Reading a minibinder interface edit by edit

The target is 5-formyltetrahydrofolate cyclo-ligase from the Terrabacteria group: MMKSEIRKMMLERRNTSSKKELNRKNKSIIQEILADDRFKRAETVAIYYPMGNEVNLLTLMKDHKRFAFPKVEPDGIHFYLFDPHIKFVKSKFGVMEPPQGELVDDQIDYMLAPALAISKDLYRVGFGKGYYDQFLSKHRPRTVIGVIFDFQELDTIPFDDHDQKLDGYMKGHL

The starting binder has 80 residues: MTEFEFAKDKAEDVLDQLKDLKKDFKNPDSDPELQELMLMDWIGSAKNLEEELEENDGDPKFDEVREIFARIKDRIKELQ

The target site includes a helical stretch bearing Arg7, Lys8, Leu11, Arg14, Asn15 and Lys19, and loops bearing Met51, Gly52, Asn53, Phe93, Phe127 and Lys129. The binder meets it mainly through its second helix, with help from the first. Every structure and outcome here is computed, not measured. Each round edits the parent, meaning the best design so far.

Round 1. Is p.Glu55Lys something I'd regret ordering?

Prediction: Probably; binding gets worse. Binder Glu55, on the second helix, just grazes target Lys19. The lysine variant cannot be placed reliably, so its contacts are unknown, but putting one positive charge near another is a plausible cost.

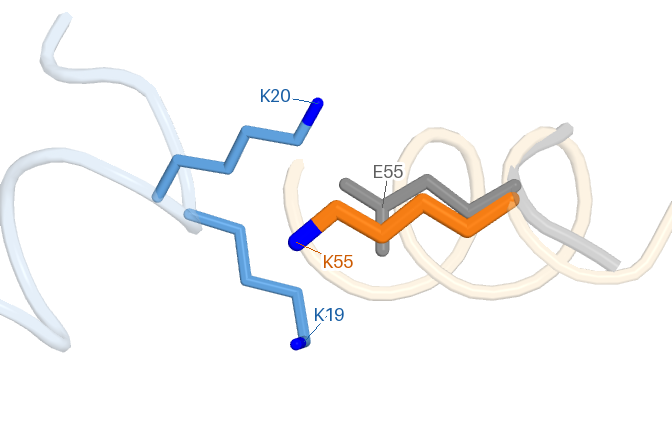
The p.Glu55Lys variant is laid onto the parent's pose near target Lys19 and Lys20, with the old side chain gray, the new one orange and target residues blue. Each close-up shows one of several predicted models, with close polar atoms joined by dashes; the description keeps to bonds found in a majority of the models.

Round 2. How does p.Ser45Met alter the interaction with the target?

Prediction: It leaves it about the same. Binder Ser45, midway along the second helix, brushes target Gly52 and Asn53. The pose with the longer, greasier methionine is uncertain, so we cannot say where it goes.

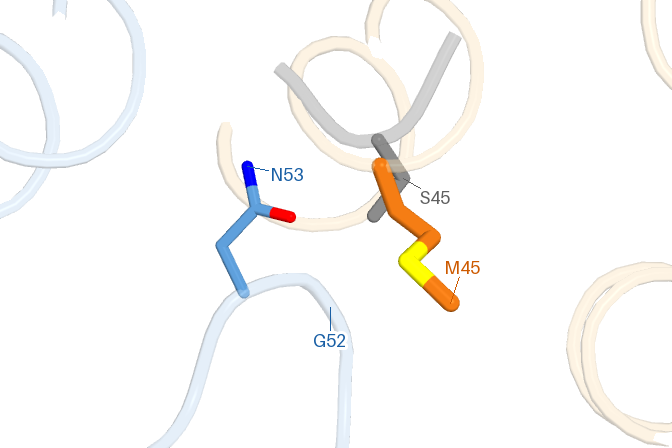
The p.Ser45Met edit is shown with target Gly52 and Asn53.

Round 3. Does p.Trp42Tyr strengthen, weaken or preserve binding?

Prediction: It roughly preserves it. Binder Trp42 rests against target Met51, while the smaller tyrosine finds no lasting partner. That contact may therefore contribute little in this parent.

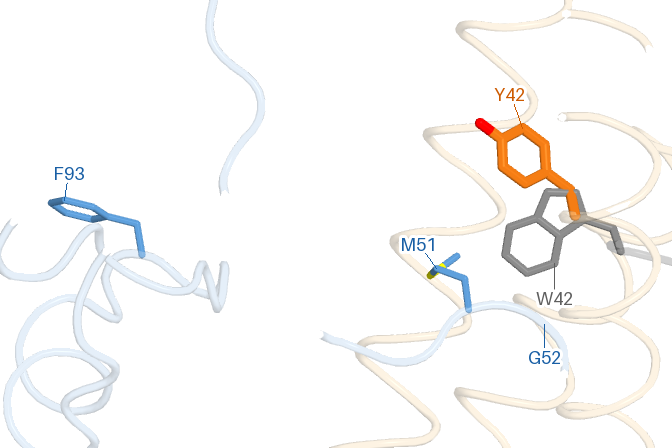
The p.Trp42Tyr edit is shown with target Met51, Gly52 and Phe93.

Round 4. Assume p.Met38Tyr and p.Asn48Lys are introduced together. Does binding drop?

Prediction: No, it rises. On the binder's second helix, Met38 lies against target Phe93, whereas Tyr38 meets Met51 and Phe127, suitable neighbors for an aromatic ring. Binder Asn48 touches target Lys19 and hydrogen-bonds to Asn53. Lys48 reaches further, hydrogen-bonding to the backbone of target Asn15 and Ser17 while lying along Ser18, Lys19, Leu22 and Asn53. Either edit could account for the gain, and both enter the parent.

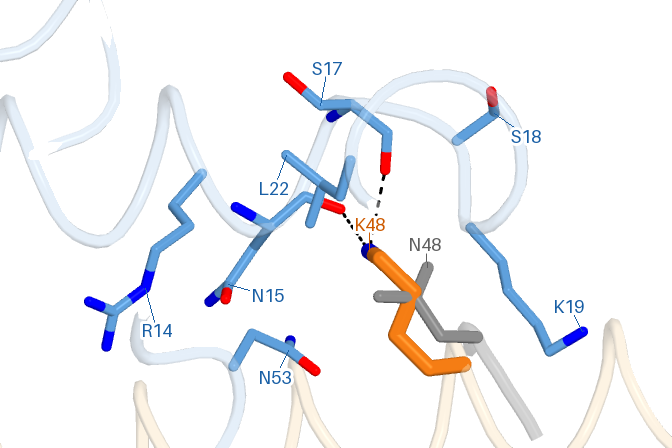
The p.Asn48Lys edit is shown with target Asn15, Ser17, Ser18, Lys19, Leu22 and Asn53.

Round 5. Imagine a binder that differs from the parent only by p.Asp9Glu and p.Asp13Phe. How does its affinity compare?

Prediction: It is comparable. On the binder's first helix, position 9 swaps a glancing contact with target Ser91 for one with Tyr49, and position 13 moves from target Phe93 to Met96. Binder Trp42 also picks up target Gly52. These exchanges bring no net advantage, and the parent stays.

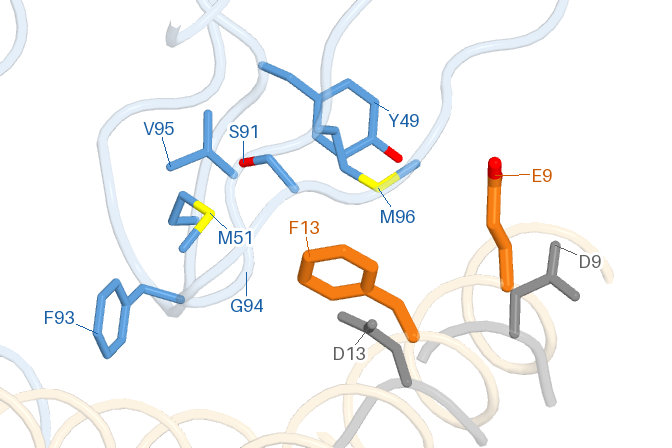
The p.Asp9Glu and p.Asp13Phe edits are shown with target Tyr49, Ser91, Phe93 and Met96.

Round 6. Should I expect p.Glu12Asp with p.Leu37Gln to boost binding?

Prediction: No, expect a steep decline. Binder Glu12 has no stable target partner, but Leu37 nestles among target Arg7, Lys8, Leu11 and Phe127. The variant has no dependable pose. A polar amide probably suits that pocket of rings and hydrocarbon stems poorly, although the pairing prevents firm blame.

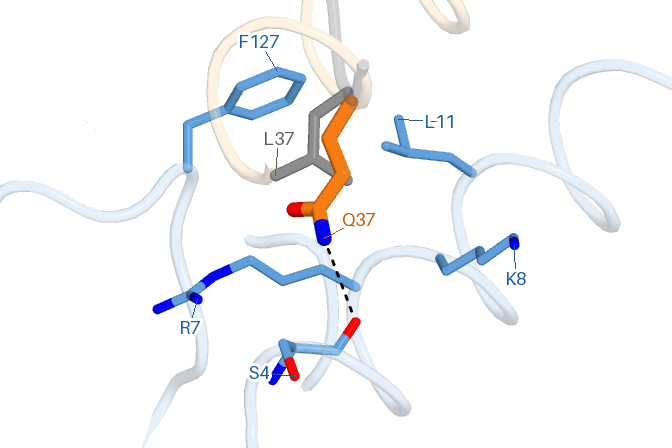
The p.Leu37Gln edit is shown with target Arg7, Lys8, Leu11 and Phe127.

Round 7. Would I regret ordering p.Asp13Glu?

Prediction: Not really; binding is about unchanged. Binder Asp13 leans on target Phe93, and the longer glutamate only skims Met51. Neither acid has a charged partner there, which may be why the swap matters little.

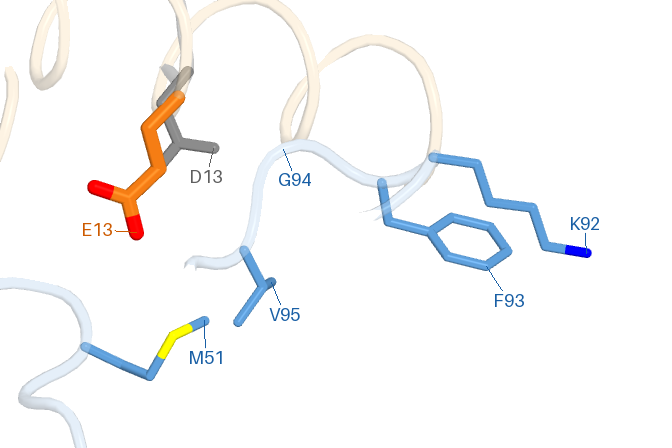
The p.Asp13Glu edit is shown with target Met51 and Phe93.

Round 8. How do p.Asp13Phe and p.Phe62Tyr together alter the interaction?

Prediction: They enhance it. Binder position 13 leaves target Phe93 and sets its new ring against Met51, a good nonpolar match. Position 62, on the binder's third helix, makes no regular target contact with either ring. Binder Lys10 gains a hydrogen bond to the backbone of target Gly52, and binder Glu52 settles against target Lys19. Phe13 brought no gain alongside Glu9 in round 5, so it cannot simply take the credit. Both edits are carried forward.

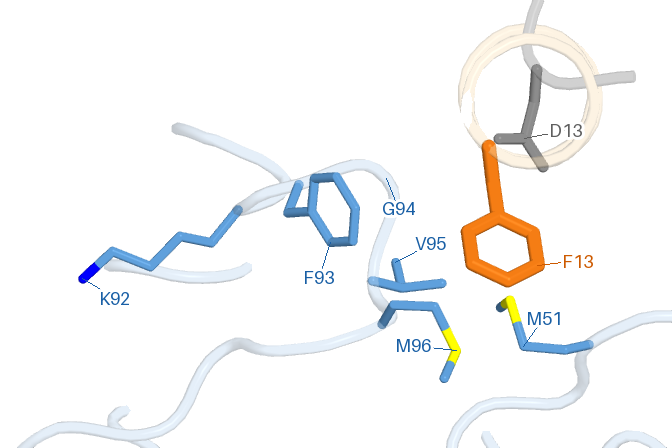
The p.Asp13Phe edit is shown with target Met51, Phe93 and Met96.

Round 9. Do p.Asp9Ala and p.Leu34Glu together strengthen, weaken or preserve binding?

Prediction: They weaken it greatly. In this parent, binder Asp9 hydrogen-bonds to target Ser91, and Leu34, early in the second helix, sits against target Phe127 and Lys129. Alanine cannot make that side-chain bond, and glutamate puts charge beside a ring. With no trustworthy pose for the variant, either remains a suspect.

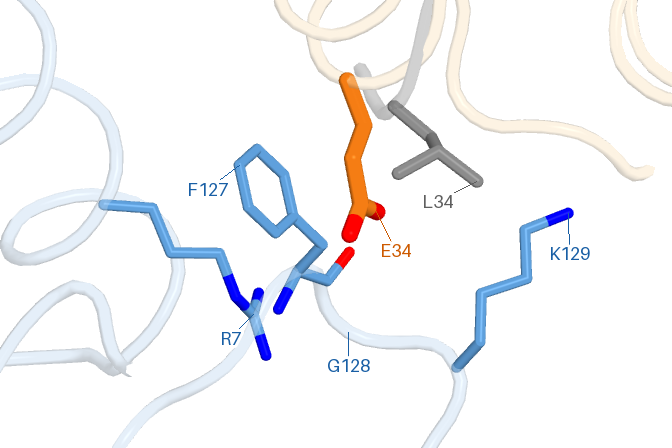
The p.Leu34Glu edit is shown with target Arg7, Phe127 and Lys129.

Round 10. If p.Leu34Met and p.Glu55Gln are introduced, does binding fall?

Prediction: Yes, it falls. Binder Met34 keeps leucine's contact with target Phe127 but not with Lys129. Binder Glu55 now forms a salt bridge with target Lys19, which neutral glutamine gives up, and binder Glu51 and Glu52 stop resting on that lysine too. Together with round 1, this suggests a preference for an acid at 55, though Met34 may share the cost.

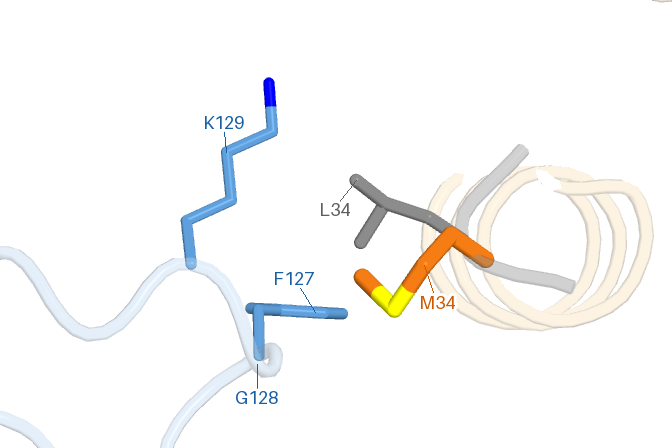
The p.Leu34Met edit is shown with target Phe127 and Lys129.

Round 11. Picture the parent with p.Phe6Ile and p.Lys48Gln. How does its affinity compare?

Prediction: It is lower. Binder Phe6, on the first helix, touches target Pro50, and isoleucine does not. Binder Gln48 lies against target Lys19 and Asn53 but lacks lysine's hydrogen bonds to the backbone of Asn15 and Ser17. The bond from binder Lys10 to target Gly52 also goes. Glutamine may be too short to replace lysine, but the two edits are not separated.

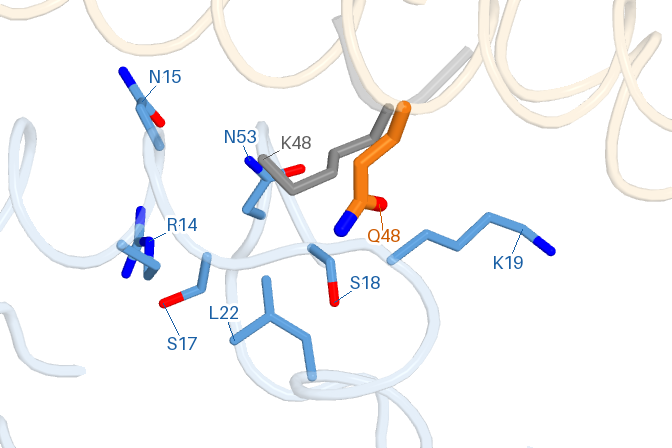
The p.Lys48Gln edit is shown with target Asn15, Ser17, Lys19 and Asn53.

Round 12. Should I expect p.Asp41Val to boost binding?

Prediction: Yes, a large boost is likely. Binder Asp41 forms a salt bridge with target Arg14 but sits against nonpolar Leu11 and Phe127. Valine gives up the bridge, keeps those nonpolar neighbors and adds Met51. Burying a carboxylate means stripping away its water, and the bridge may not repay that cost.

The pose also shifts. Binder Tyr38, Lys48 and Glu51 gain packing against target Met51, Leu22 and Ser18, respectively, while binder Lys10, Phe13 and Glu52 lose their contacts with target Gly52, Met51 and Lys19. This variant becomes the parent.

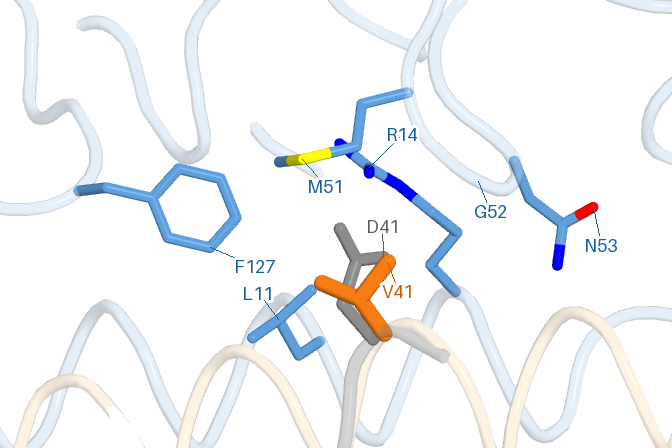
The p.Asp41Val edit is shown with target Leu11, Arg14, Met51 and Phe127.

Round 13. Is p.Asp20Glu with p.Leu34Glu an order I'd regret?

Prediction: Not really; binding barely moves. Neither acid at binder position 20, on the first helix, holds onto the target. Binder Glu34 replaces leucine's packing on target Phe127 and Lys129 with a salt bridge to Lys129, apparently an even trade.

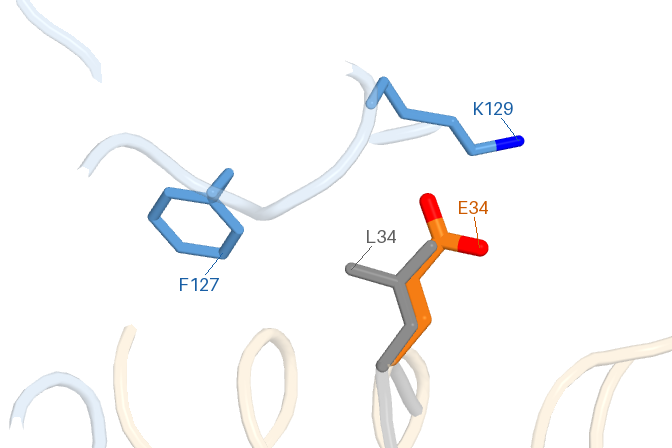
The p.Leu34Glu edit is shown with target Phe127 and Lys129.

Round 14. What does p.Leu34Glu alone do to the interaction?

Prediction: It leaves it essentially unaltered. The salt bridge to target Lys129 again replaces leucine's packing, so this parent accepts either chemistry. The loss in round 9 may then reflect p.Asp9Ala, or an earlier parent less able to accommodate Glu34.

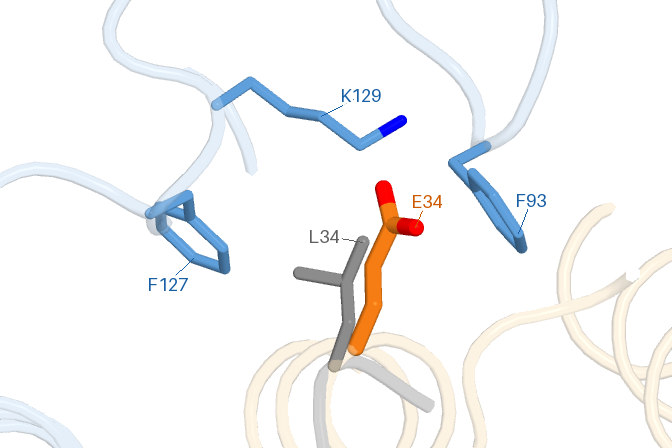
The p.Leu34Glu edit is shown with target Phe93, Phe127 and Lys129.

Round 15. Does p.Phe6Glu strengthen, weaken or preserve binding?

Prediction: It preserves it, by this estimate. In the shifted pose, binder Phe6 no longer engages the target, and neither does glutamate. That probably explains why such a large chemical change matters so little.

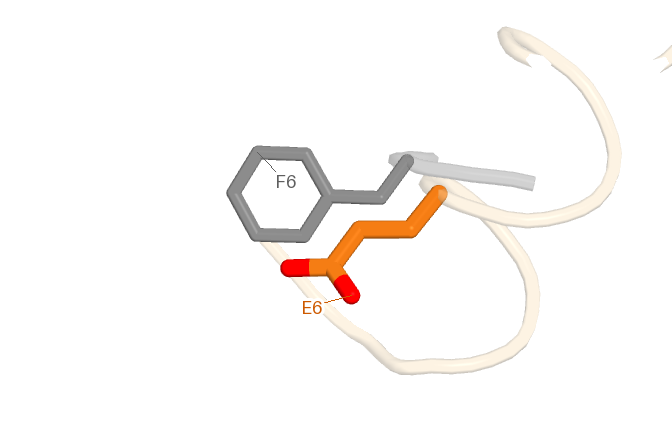
The p.Phe6Glu edit is shown, with no target residue close enough to draw.

Round 16. Assume p.Asp20Glu and p.Ser45Trp are introduced. Does binding drop?

Prediction: Yes, sharply. Binder position 20 still has no steady partner. Where binder Ser45 skims target Gly52 and Asn53, tryptophan presses on Gly52, and binder Lys48 loses touch with target Asn53. Glu20 appears harmless in round 13, making Trp45 the likelier cause. Flexible methionine is tolerated in round 2, on an earlier parent, so the trouble may be rigid bulk.

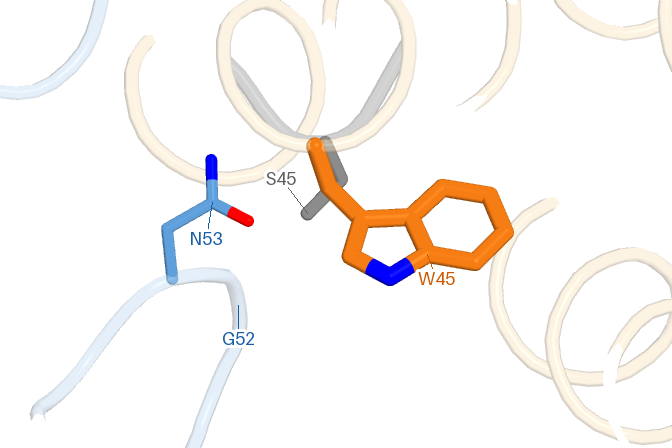
The p.Ser45Trp edit is shown with target Gly52 and Asn53.

Round 17. Imagine the parent with p.Tyr38Val and p.Gly44Ser. How does its affinity compare?

Prediction: It is much lower. The binder adopts a different pose. Its Tyr38 contacts with target Met51 and Phe127 give way to Val38 against Leu58. Binder Gly44 makes a backbone hydrogen bond to target Asn53, whereas Ser44 ends up against Tyr49. Removing the ring could leave a gap, and adding a side chain at 44 could crowd a close approach; either might displace the helix.

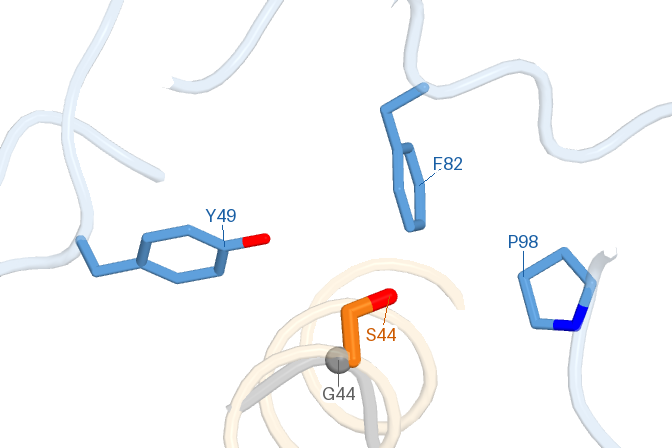
The p.Gly44Ser edit is shown with target Tyr49, Phe82 and Pro98, the old binder laid onto the new pose.

The best design is the one from round 12, carrying p.Asp13Phe, p.Met38Tyr, p.Asp41Val, p.Asn48Lys and p.Phe62Tyr. It is predicted to bind far better than the start, with a confidently modelled interface.

Its sequence is: MTEFEFAKDKAEFVLDQLKDLKKDFKNPDSDPELQELYLMVWIGSAKKLEEELEENDGDPKYDEVREIFARIKDRIKELQ

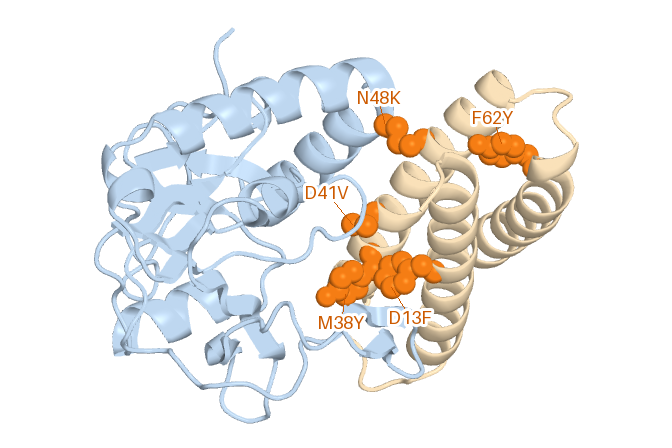
The final complex has the target in pale blue, the binder in pale orange and the side chains that differ from the start as orange spheres.

What does this target want? The predictions favor a second helix that covers target Leu11, Met51 and Phe127 with binder Leu37, Tyr38 and Val41. The clearest lesson, from a single edit, is a small nonpolar side chain at 41, even at the price of a salt bridge. Paired edits also point to glycine at 44 for a close approach to target Asn53, a long lysine at 48 for the backbone of target Asn15 and Ser17, and an acid at 55 facing target Lys19. Binder Glu36, Met40 and Glu51 add contacts but are untested.

In the final design, position 34 accepts leucine or glutamate, and position 6 phenylalanine or glutamate. The predictions argue against an acid at 41 or lysine at 55 and, less directly, against a polar residue at 37, a bulky ring at 45, or shrinking 38 while enlarging 44.